Sequence changes in a nanobody directed at a bacterial PemK family transcriptional regulator

The target was a PemK family transcriptional regulator from Bacteria, and the sequence used may be one domain of it.

Target sequence: MAGLICRGEIRWYKFSKPDKKRPVLVLTRATHIEYLKTVTVAPITSAIREVPSQVHLSIEDGLQNDCVVNLDHLRTVEKSHLGSLIATLSNDRLVEIKIAILYALGF

Starting nanobody (VHH), numbered sequentially from its first residue: QVQLQESGGGLVQAGGSLRLSCATSTHLDDDYILAWFRQAPGKEREFVAVLLLGGDFTDYANSVKNRFTISRDNAKNTVYLQMNSLKPEDTAVYYCAAKPPGWPSVRVSGFFNWGQGTQVTVSS

Modelled complex:
Amino acid sequence: MAGLICRGEIRWYKFSKPDKKRPVLVLTRATHIEYLKTVTVAPITSAIREVPSQVHLSIEDGLQNDCVVNLDHLRTVEKSHLGSLIATLSNDRLVEIKIAILYALGF
Amino acid sequence: QVQLQESGGGLVQAGGSLRLSCATSTHLDDDYILAWFRQAPGKEREFVAVLLLGGDFTDYANSVKNRFTISRDNAKNTVYLQMNSLKPEDTAVYYCAAKPPGWPSVRVSGFFNWGQGTQVTVSS
């Protein structure tokens, strides 16, 4: 049983263009991750904009610097291409993520 | 300027229930966020529950999930926190807070409109 990737995990991911390694937040629900070849993620970036579709993360979340999860840029990625675990968000942080997703998608 | 007023606190035995109310001085737009926080003696204020005032989304801290329910009565400009199966560790001053649309945060620093708080004491 390999590939124990869970929602709320922040992992490294190497984007093809530009060829850059960045953290991503895993969003796909736990009940299906084992069976999927791809998962939905949100990129984490230092380009902070104070908008409702971004969630601020910091050293308290296990990151090196202040950054944001950008829910306007949801991506589908190959599960096998997710790298090492950086951190796992607490439930309170995931509550903020849910609110930001609703805003970003307009529900 | 929106004003918030909590009520409904008190002394209750473990296993009991209380309903807290948060009255707003005026109707808040549906995209406002209202949240409950609590602060136990010697601790920082912590998130308890959140409601998007459009009425479709609620969520909770793990420590209160399945025991507490947040709800709204639009006709009375009031948000409620129903607290069931209370434990001594739920003892705290409970605050309601509201914010307009903006950075989605359930951290204390994300809210600017606070009530004065209501004491809940759960005896063992």
């Amino acid at each position: 049983m390999a590939g124990l990737i869970c929602r709320g995990e922040i992992r490294w991911y190497k984007f093809s263009k530009p060829d850059k390694k960045r953290p991503v937040l895993v969003l796909t629900r736990a009940t299906h991750i084992e069976y999927l070849k791809t998962v939905t993620v949100a990129p984490i970036t230092s380009a902070i904009r104070e908008v409702p579709s971004q969630v601020h993360l910091s050293i308290e979340d296990g990151l090196q610097n202040d950054c944001v999860v950008n829910l306007d840029h949801l991506r589908t990625v190959e599960k096998s291409h997710l790298g090492s675990l950086i951190a796992t968000l607490s439930n309170d942080r995931l509550v903020e993520i849910k609110i930001a997703i609703l805003y970003a998608l307009g529900f | 300027q929106v004003q918030l007023q909590e009520s409904g606190g008190g002394l209750v035995q473990a296993g009991g229930s209380l309903r807290l109310s948060c009255a707003t001085s005026t109707h808040l737009d549906d995209d406002y966020i209202l949240a409950w926080f609590r602060q136990a003696p010697g601790k920082e204020r912590e998130f308890v529950a959140v409601l998007l005032l459009g009425g479709d989304f609620t969520d909770y801290a793990n420590s209160v999930k399945n025991r507490f329910t947040i709800s709204r009565d639009n006709a009375k400009n009031t948000v409620y926190l129903q607290m069931n199966s209370l434990k001594p560790e739920d003892t705290a001053v409970y605050y309601c807070a509201a914010k307009p649309p903006g950075w989605p945060s359930v951290r204390v620093s994300g809210f600017f409109n606070w009530g004065q708080g209501t004491q809940v004491t759960v005896s063992s």

No laboratory measurements were used; the structures and the effects on binding described here are all computational predictions.

Trial 1 combined two mutations in CDR2 of the starting design, which served as the first parent sequence: F to L at position 57 and D to F at position 59. In the parent sequence, binder F57 packed against K98, I99 and L102 of the target, while binder D59 lay against target V95 and K98 and formed a salt bridge with K98. Per the model, the double mutation probably impaired recognition of the target, and by a wide margin, so the parent sequence was kept. No reliable placement was obtained for the variant, and its new contacts cannot be described. One plausible reason is that phenylalanine at position 59 carries no negative charge to pair with target K98, although the contribution of F57L could not be separated.

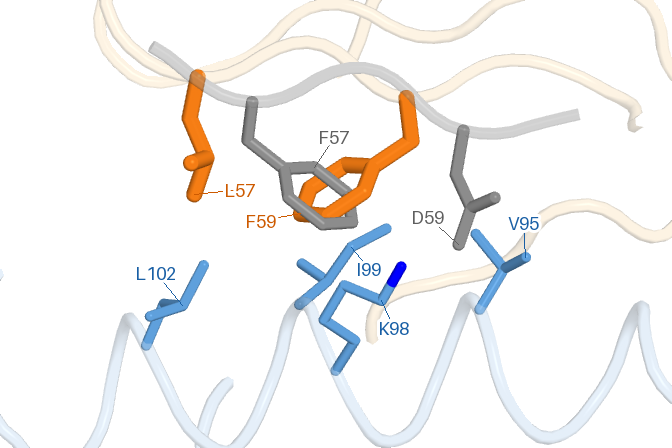
Close-up of F57L and D59F, with the old side chains in gray, the new ones in orange and target residues V95, K98, I99 and L102 in blue. Dashes in these pictures mark polar contacts in a single prediction; the text goes by what most predictions agree on, which may be fewer bonds.

Trial 2 tested a single CDR3 mutation, P to A at position 104. The proline had packed against P52, I99 and A100 of the target. Status of P104A: predicted affinity improved over the running best, and the mutation was carried forward into a new parent sequence. In the model, A104 rested on target E96 and I99. Elsewhere, binder R107 gained packing against target R93, and binder D59 lost its packing against target K98 while keeping the salt bridge to it. The smaller alanine may simply have been easier to accommodate beside the target surface, but this is an inference.

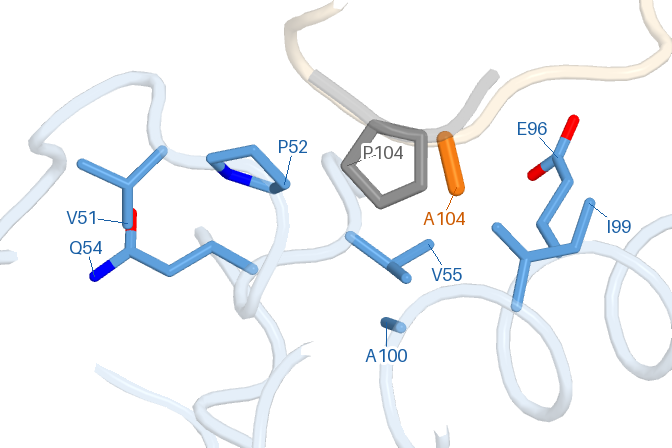
Close-up of P104A, showing target residues V51, P52, Q54, V55, E96, I99 and A100.

Trial 3 examined V to I at position 106, also in CDR3. In the parent sequence, V106 packed against D92, V95 and E96 of the target, and its backbone made a hydrogen bond to E96. The entry for V106I listed its predicted effect on binding as null, and the parent sequence was left unchanged. The isoleucine reproduced every contact of the valine, including the backbone hydrogen bond, and binder W103 additionally packed against target V51. Both side chains are aliphatic and differ little in size, which probably explains why the substitution was tolerated without a clear benefit.

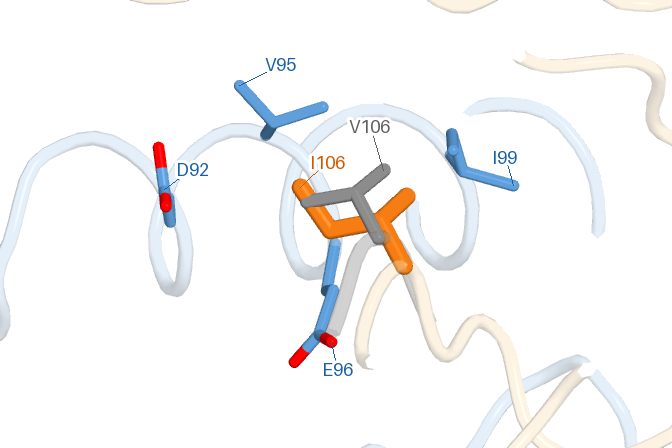
Close-up of V106I, showing target residues D92, V95, E96 and I99.

Trial 4 placed Y instead of P at position 101, in the earlier part of CDR3. The proline had no steady contact with the target. The P101Y variant was a drop: it was predicted to bind the target worse, and the parent sequence was retained. This happened even though Y101 acquired contacts of its own, packing against target I99 and Y103 and forming a side-chain hydrogen bond to the backbone of Y103. Binder D59 also regained packing on target K98, and binder K65 gained a hydrogen bond to target N91. Against these gains, binder W103 lost its packing on target I48, Q54 and H56. The bulk of the tyrosine may have disturbed the rest of the loop, but the contacts alone do not settle the matter.

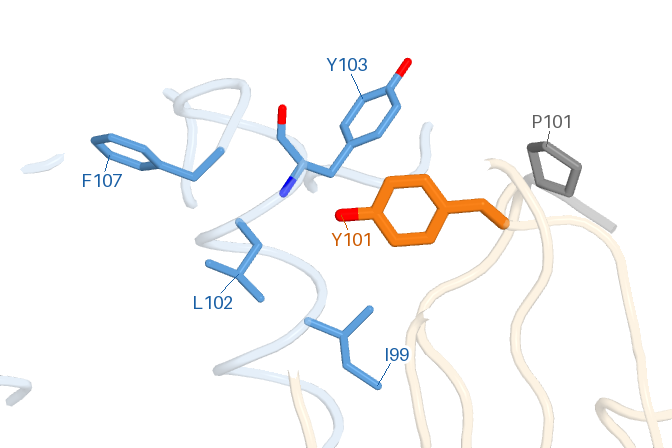
Close-up of P101Y, with the old binder laid onto the new pose and target residues I99, L102, Y103 and F107 shown.

Trial 5 paired the same P to Y mutation at position 101 with Y to W at position 32 in CDR1. Neither original residue touched the target steadily. Predicted binding affinity following the two mutations turned out lower, and the parent sequence again stood. W32 made no steady contact, so it offered no direct interaction in compensation. Y101 once more packed against target Y103 and formed a side-chain hydrogen bond to its backbone, and binder W103 again lost its packing on target I48, Q54 and H56. The result agreed with that of P101Y alone, and the bulk of the tyrosine remains a possible cause.

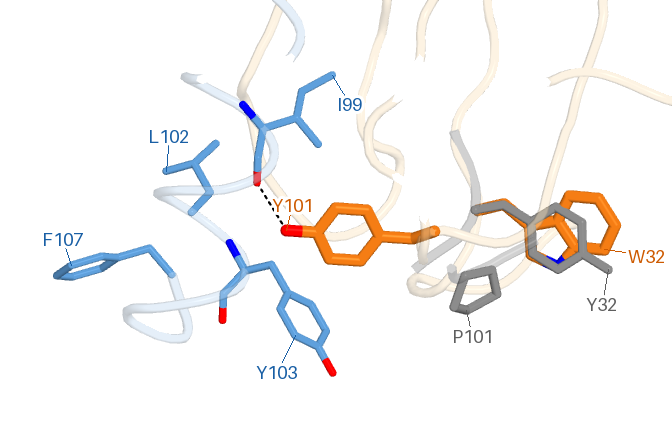
Close-up of Y32W and P101Y, with the old binder laid onto the new pose and target residues I99, L102, Y103 and F107 shown.

Trial 6 introduced two further CDR3 mutations, S to T at position 105 and R to P at position 107. S105 only grazed target E96. R107 formed a salt bridge with target E60 and packed against target R93, despite the like charge of that residue. The predicted outcome of the pair was a large loss of binding to the target, and neither mutation was carried forward. The variant had no dependable modelled position, so no replacement contacts can be given. Proline cannot supply the positive charge that R107 had offered to target E60, which may have contributed; the share of S105T is unknown.

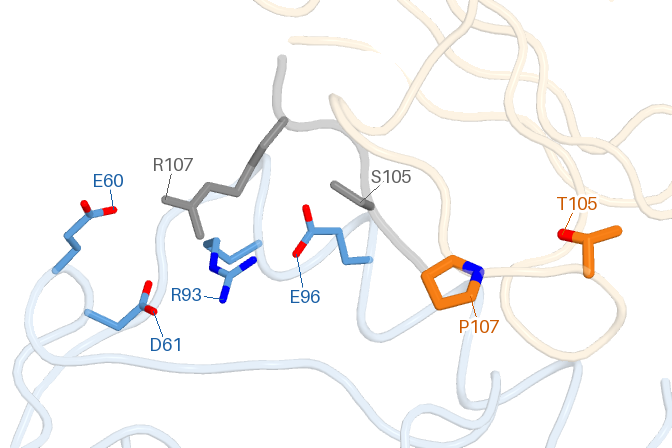
Close-up of S105T and R107P, with the variant laid onto the earlier design's pose and target residues E60, D61, R93 and E96 shown.

Trial 7 returned to CDR2 with L to F at position 52. The leucine packed against target I99. Per the model, L52F probably impaired recognition of the target, and the parent sequence was kept. The phenylalanine still packed against I99, so the listed contacts do not explain the decline. The larger aromatic ring may have fitted less comfortably than the leucine, but nothing in the contacts confirms this.

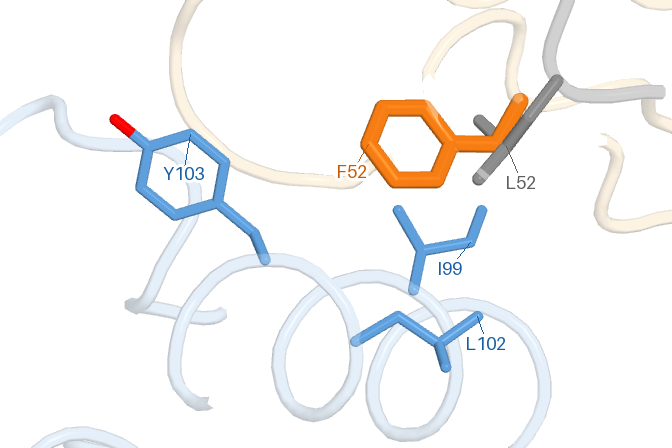
Close-up of L52F, showing target residues I99, L102 and Y103.

Trial 8 changed F to Y at position 57 and D to S at position 59. As before, F57 packed against K98, I99 and L102 of the target, and D59 packed against target V95 and formed a salt bridge with K98. Status of the double mutation: predicted affinity strongly diminished versus the running best, with the parent sequence unchanged. The model again failed to place the variant with confidence. Serine is polar but uncharged, so the loss of the ionic partner for target K98 is a plausible factor. F57Y was not tested alone, and its own effect remains open.

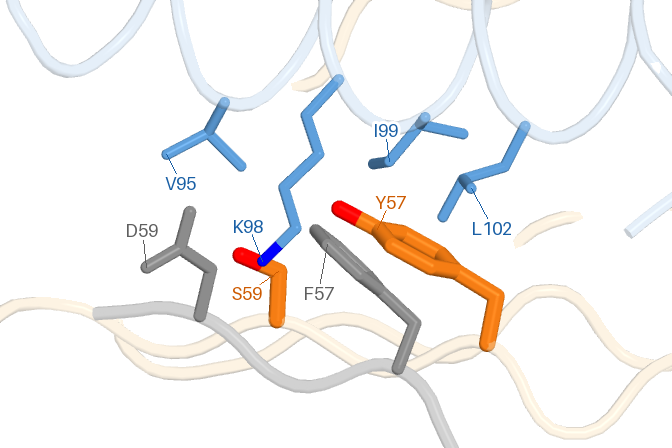
Close-up of F57Y and D59S, showing target residues V95, K98, I99 and L102.

Trial 9 joined I to N at position 33 in CDR1 with R to G at position 107 in CDR3. I33 made only a light contact with target I99, whereas R107 held its salt bridge with target E60 and its packing on target R93. The entry for this pair listed its predicted effect on binding as strongly unfavorable, and the parent sequence remained in place. No trustworthy pose was available for the variant. Glycine removes both the charge and the side chain of R107, which could account for part of the loss, but the polar asparagine at position 33 may also have mattered.

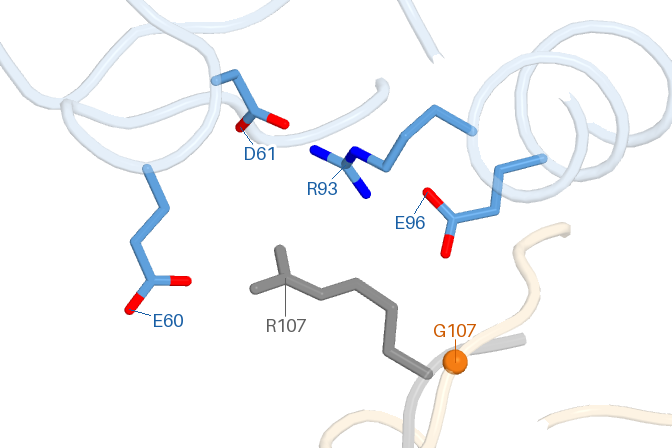
Close-up of R107G, with the variant laid onto the earlier design's pose and target residues E60, D61, R93 and E96 shown.

Trial 10 replaced W with T at position 103 and G with A at position 110, both in CDR3. W103 packed against I48, E50, Q54, H56 and V68 of the target, while G110 had no steady contact. The variant carrying both mutations was a drop: it was predicted to bind the target worse, and the parent sequence was retained. Neither T103 nor A110 made a steady contact. Binder V106 also lost its packing on target D92, and binder R107 lost its packing on target R93. The smaller threonine gave up the broad contact of the tryptophan, but the pairing does not show which mutation was responsible.

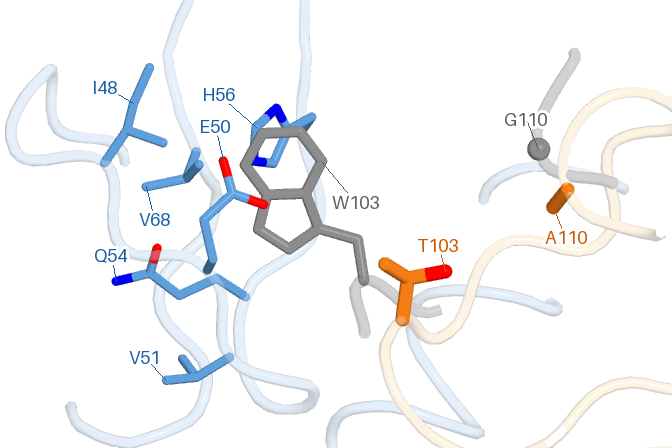
Close-up of W103T and G110A, showing target residues I48, E50, V51, Q54, H56 and V68.

Trial 11 combined W to T at position 103 with V to I at position 106. The starting contacts were the same tryptophan packing on target I48, E50, Q54, H56 and V68, and the valine packing on target D92, V95 and E96 with its backbone hydrogen bond to E96. Predicted binding affinity following the two mutations turned out higher, and both were carried into a new parent sequence. T103 only skimmed target E50 and P52, while I106 preserved all the contacts of V106. Binder R107 gained a side-chain hydrogen bond to the backbone of target H56. That polar contact may have helped offset the lost tryptophan packing. The gain belongs to the pair, since V106I alone had made no clear difference and W103T had not been tested alone.

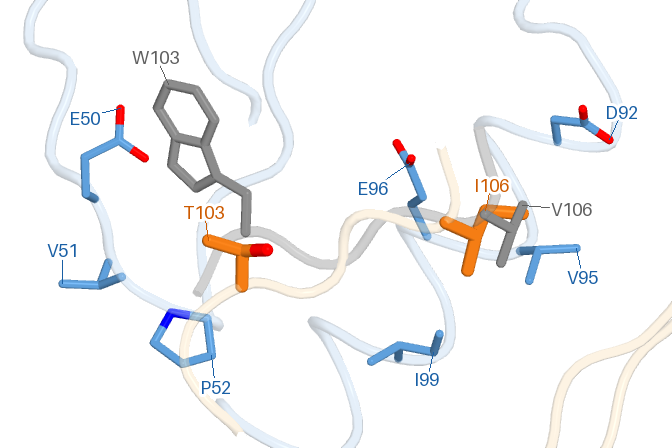
Close-up of W103T and V106I, showing target residues E50, V51, P52, D92, V95, E96 and I99.

Trial 12 took D to W at position 59 together with T to I at position 103. D59 packed against target V95 and K98 and kept its salt bridge with K98; T103 lightly touched target E50 and P52. The predicted outcome of the pair was a large loss of binding to the target, and the parent sequence was left as it was. The variant could not be placed reliably. Tryptophan is large and uncharged and cannot replace the ionic interaction with target K98, which is a likely contributor, though T103I cannot be excluded.

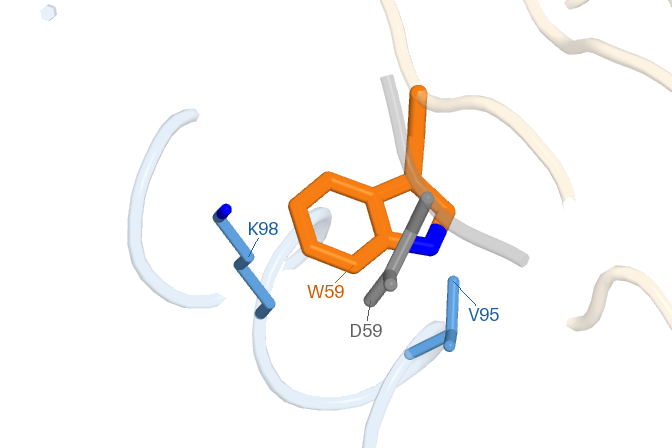
Close-up of D59W, showing target residues V95 and K98.

Trial 13 made two modest changes, I to V at position 33 in CDR1 and G to N at position 102 in CDR3. I33 lightly touched target I99, and G102 lay at the edge of target E50, V51 and P52. Per the model, the pair probably enhanced recognition of the target, and both mutations were carried forward into a new parent sequence. V33 now brushed target Y103 instead of I99, and N102 kept the same slight contacts as the glycine. These small differences do not explain the gain, and it cannot be assigned to either mutation.

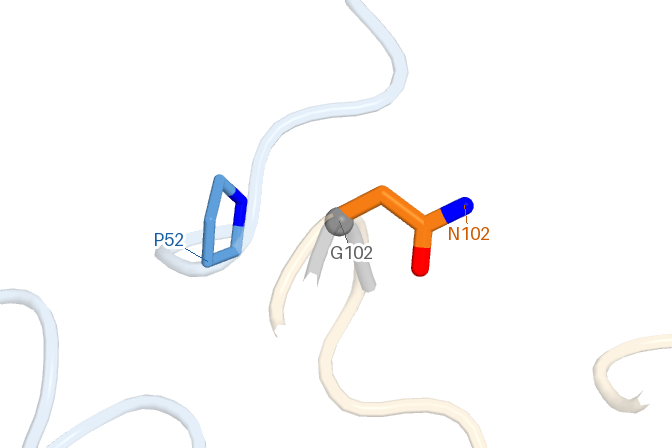
Close-up of G102N, showing target residue P52.

Trial 14 set L to V at position 52 beside D to S at position 59. L52 made a marginal contact with target L102, and D59 packed against target V95 with its salt bridge to K98. Status of the pair: predicted affinity strongly diminished versus the running best, and the parent sequence was kept. V52 retained the marginal contact with L102. S59 still packed against V95 but offered K98 a hydrogen bond in place of the salt bridge. Binder K65 lost its hydrogen bond to target N91, and binder R107 lost both its hydrogen bond to the H56 backbone and its packing on R93. Loss of the negative charge at position 59 is again a reasonable explanation, with L52V as a possible contributor.

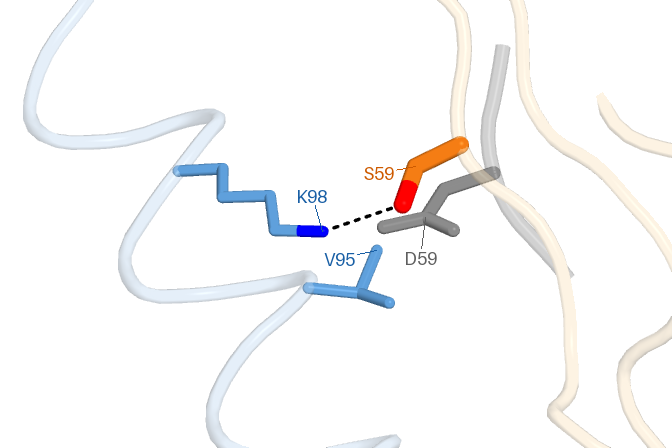
Close-up of D59S, showing target residues V95 and K98.

Trial 15 tested S to I at position 105 on its own. The serine made only a slight contact with target E96. The entry for S105I listed its predicted effect on binding as strongly unfavorable, and the mutation was not retained. I105 touched E96 just as lightly, but binder R107 lost its hydrogen bond to the backbone of target H56 and its packing on target R93. A bulkier, hydrophobic side chain beside the charged E96 was probably a poor match.

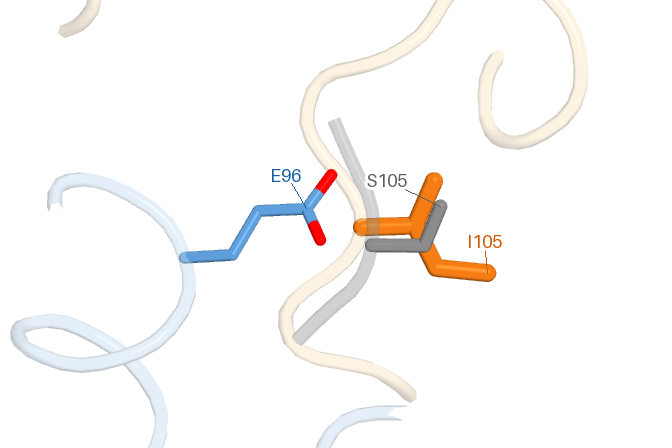
Close-up of S105I, showing target residue E96.

Trial 16 combined D to I at position 59 with I to R at position 106. D59 packed against target V95 and formed the salt bridge with K98; I106 packed against target D92, V95 and E96 and made the backbone hydrogen bond to E96. The variant was a drop: it was predicted to bind the target far worse, and the parent sequence stood. Its pose was too uncertain for contacts to be read. Isoleucine at position 59 cannot pair with the charge of target K98, a probable factor, but the exchange of an aliphatic for a charged side chain at position 106 may also have contributed.

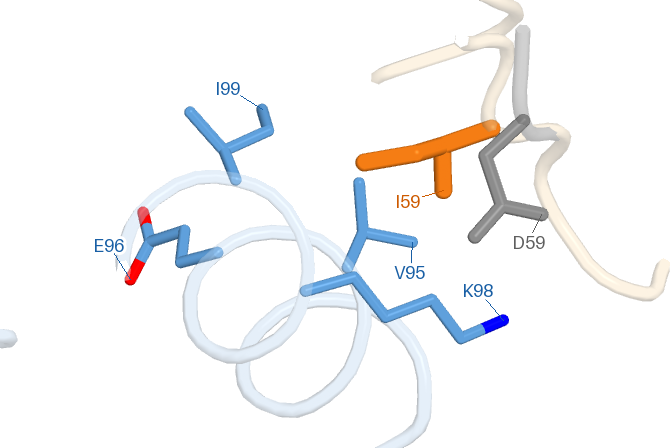
Close-up of D59I, with the variant laid onto the earlier design's pose and target residues V95, E96, K98 and I99 shown.

The best design overall was the parent sequence established in trial 13. It carried I33V, G102N, W103T, P104A and V106I, and was predicted to bind far better than the starting nanobody.

Final design: QVQLQESGGGLVQAGGSLRLSCATSTHLDDDYVLAWFRQAPGKEREFVAVLLLGGDFTDYANSVKNRFTISRDNAKNTVYLQMNSLKPEDTAVYYCAAKPPNTASIRVSGFFNWGQGTQVTVSS

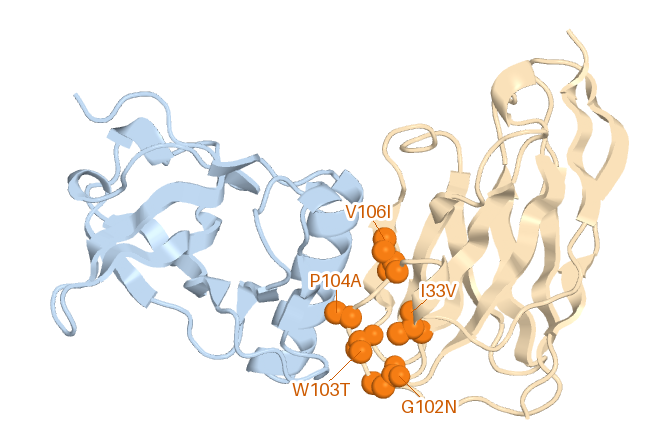
The whole final complex, with the target in pale blue, the binder in pale orange and the side chains that differ from the start shown as orange spheres.

Taken together, the predictions favor a binder that presents a negative charge at position 59 to target K98. Every design that replaced D59, whether with an aromatic, aliphatic or small polar residue, fared far worse, although a second mutation was always present. Beside it, F57 covered target K98, I99 and L102; an aromatic residue there looks suitable, but its replacements were never tested apart from changes at D59. A positive charge at position 107 also appears worth keeping: in the final model R107 formed a salt bridge with target E96 and a hydrogen bond to the backbone of H56, despite the nearby R93. Both replacements of R107 came with a second mutation and a large predicted loss.

Along the rest of CDR3, the predictions favor a small residue at position 104, against target I99 and A100, and an aliphatic one at position 106, against target D92, V95 and E96. The small, polar S105 is best not exchanged for isoleucine, and P101 is best not exchanged for tyrosine, even though the latter gains contacts. Tryptophan at position 103 was dispensable when threonine came with I106, but not when it came with A110. In CDR2, leucine at position 52 was preferred to phenylalanine. The framework contacts of F47 with target D92 and V95, and of Y60, N62 and K65 with target N91, persisted in the final model but were never varied, so their importance remains untested.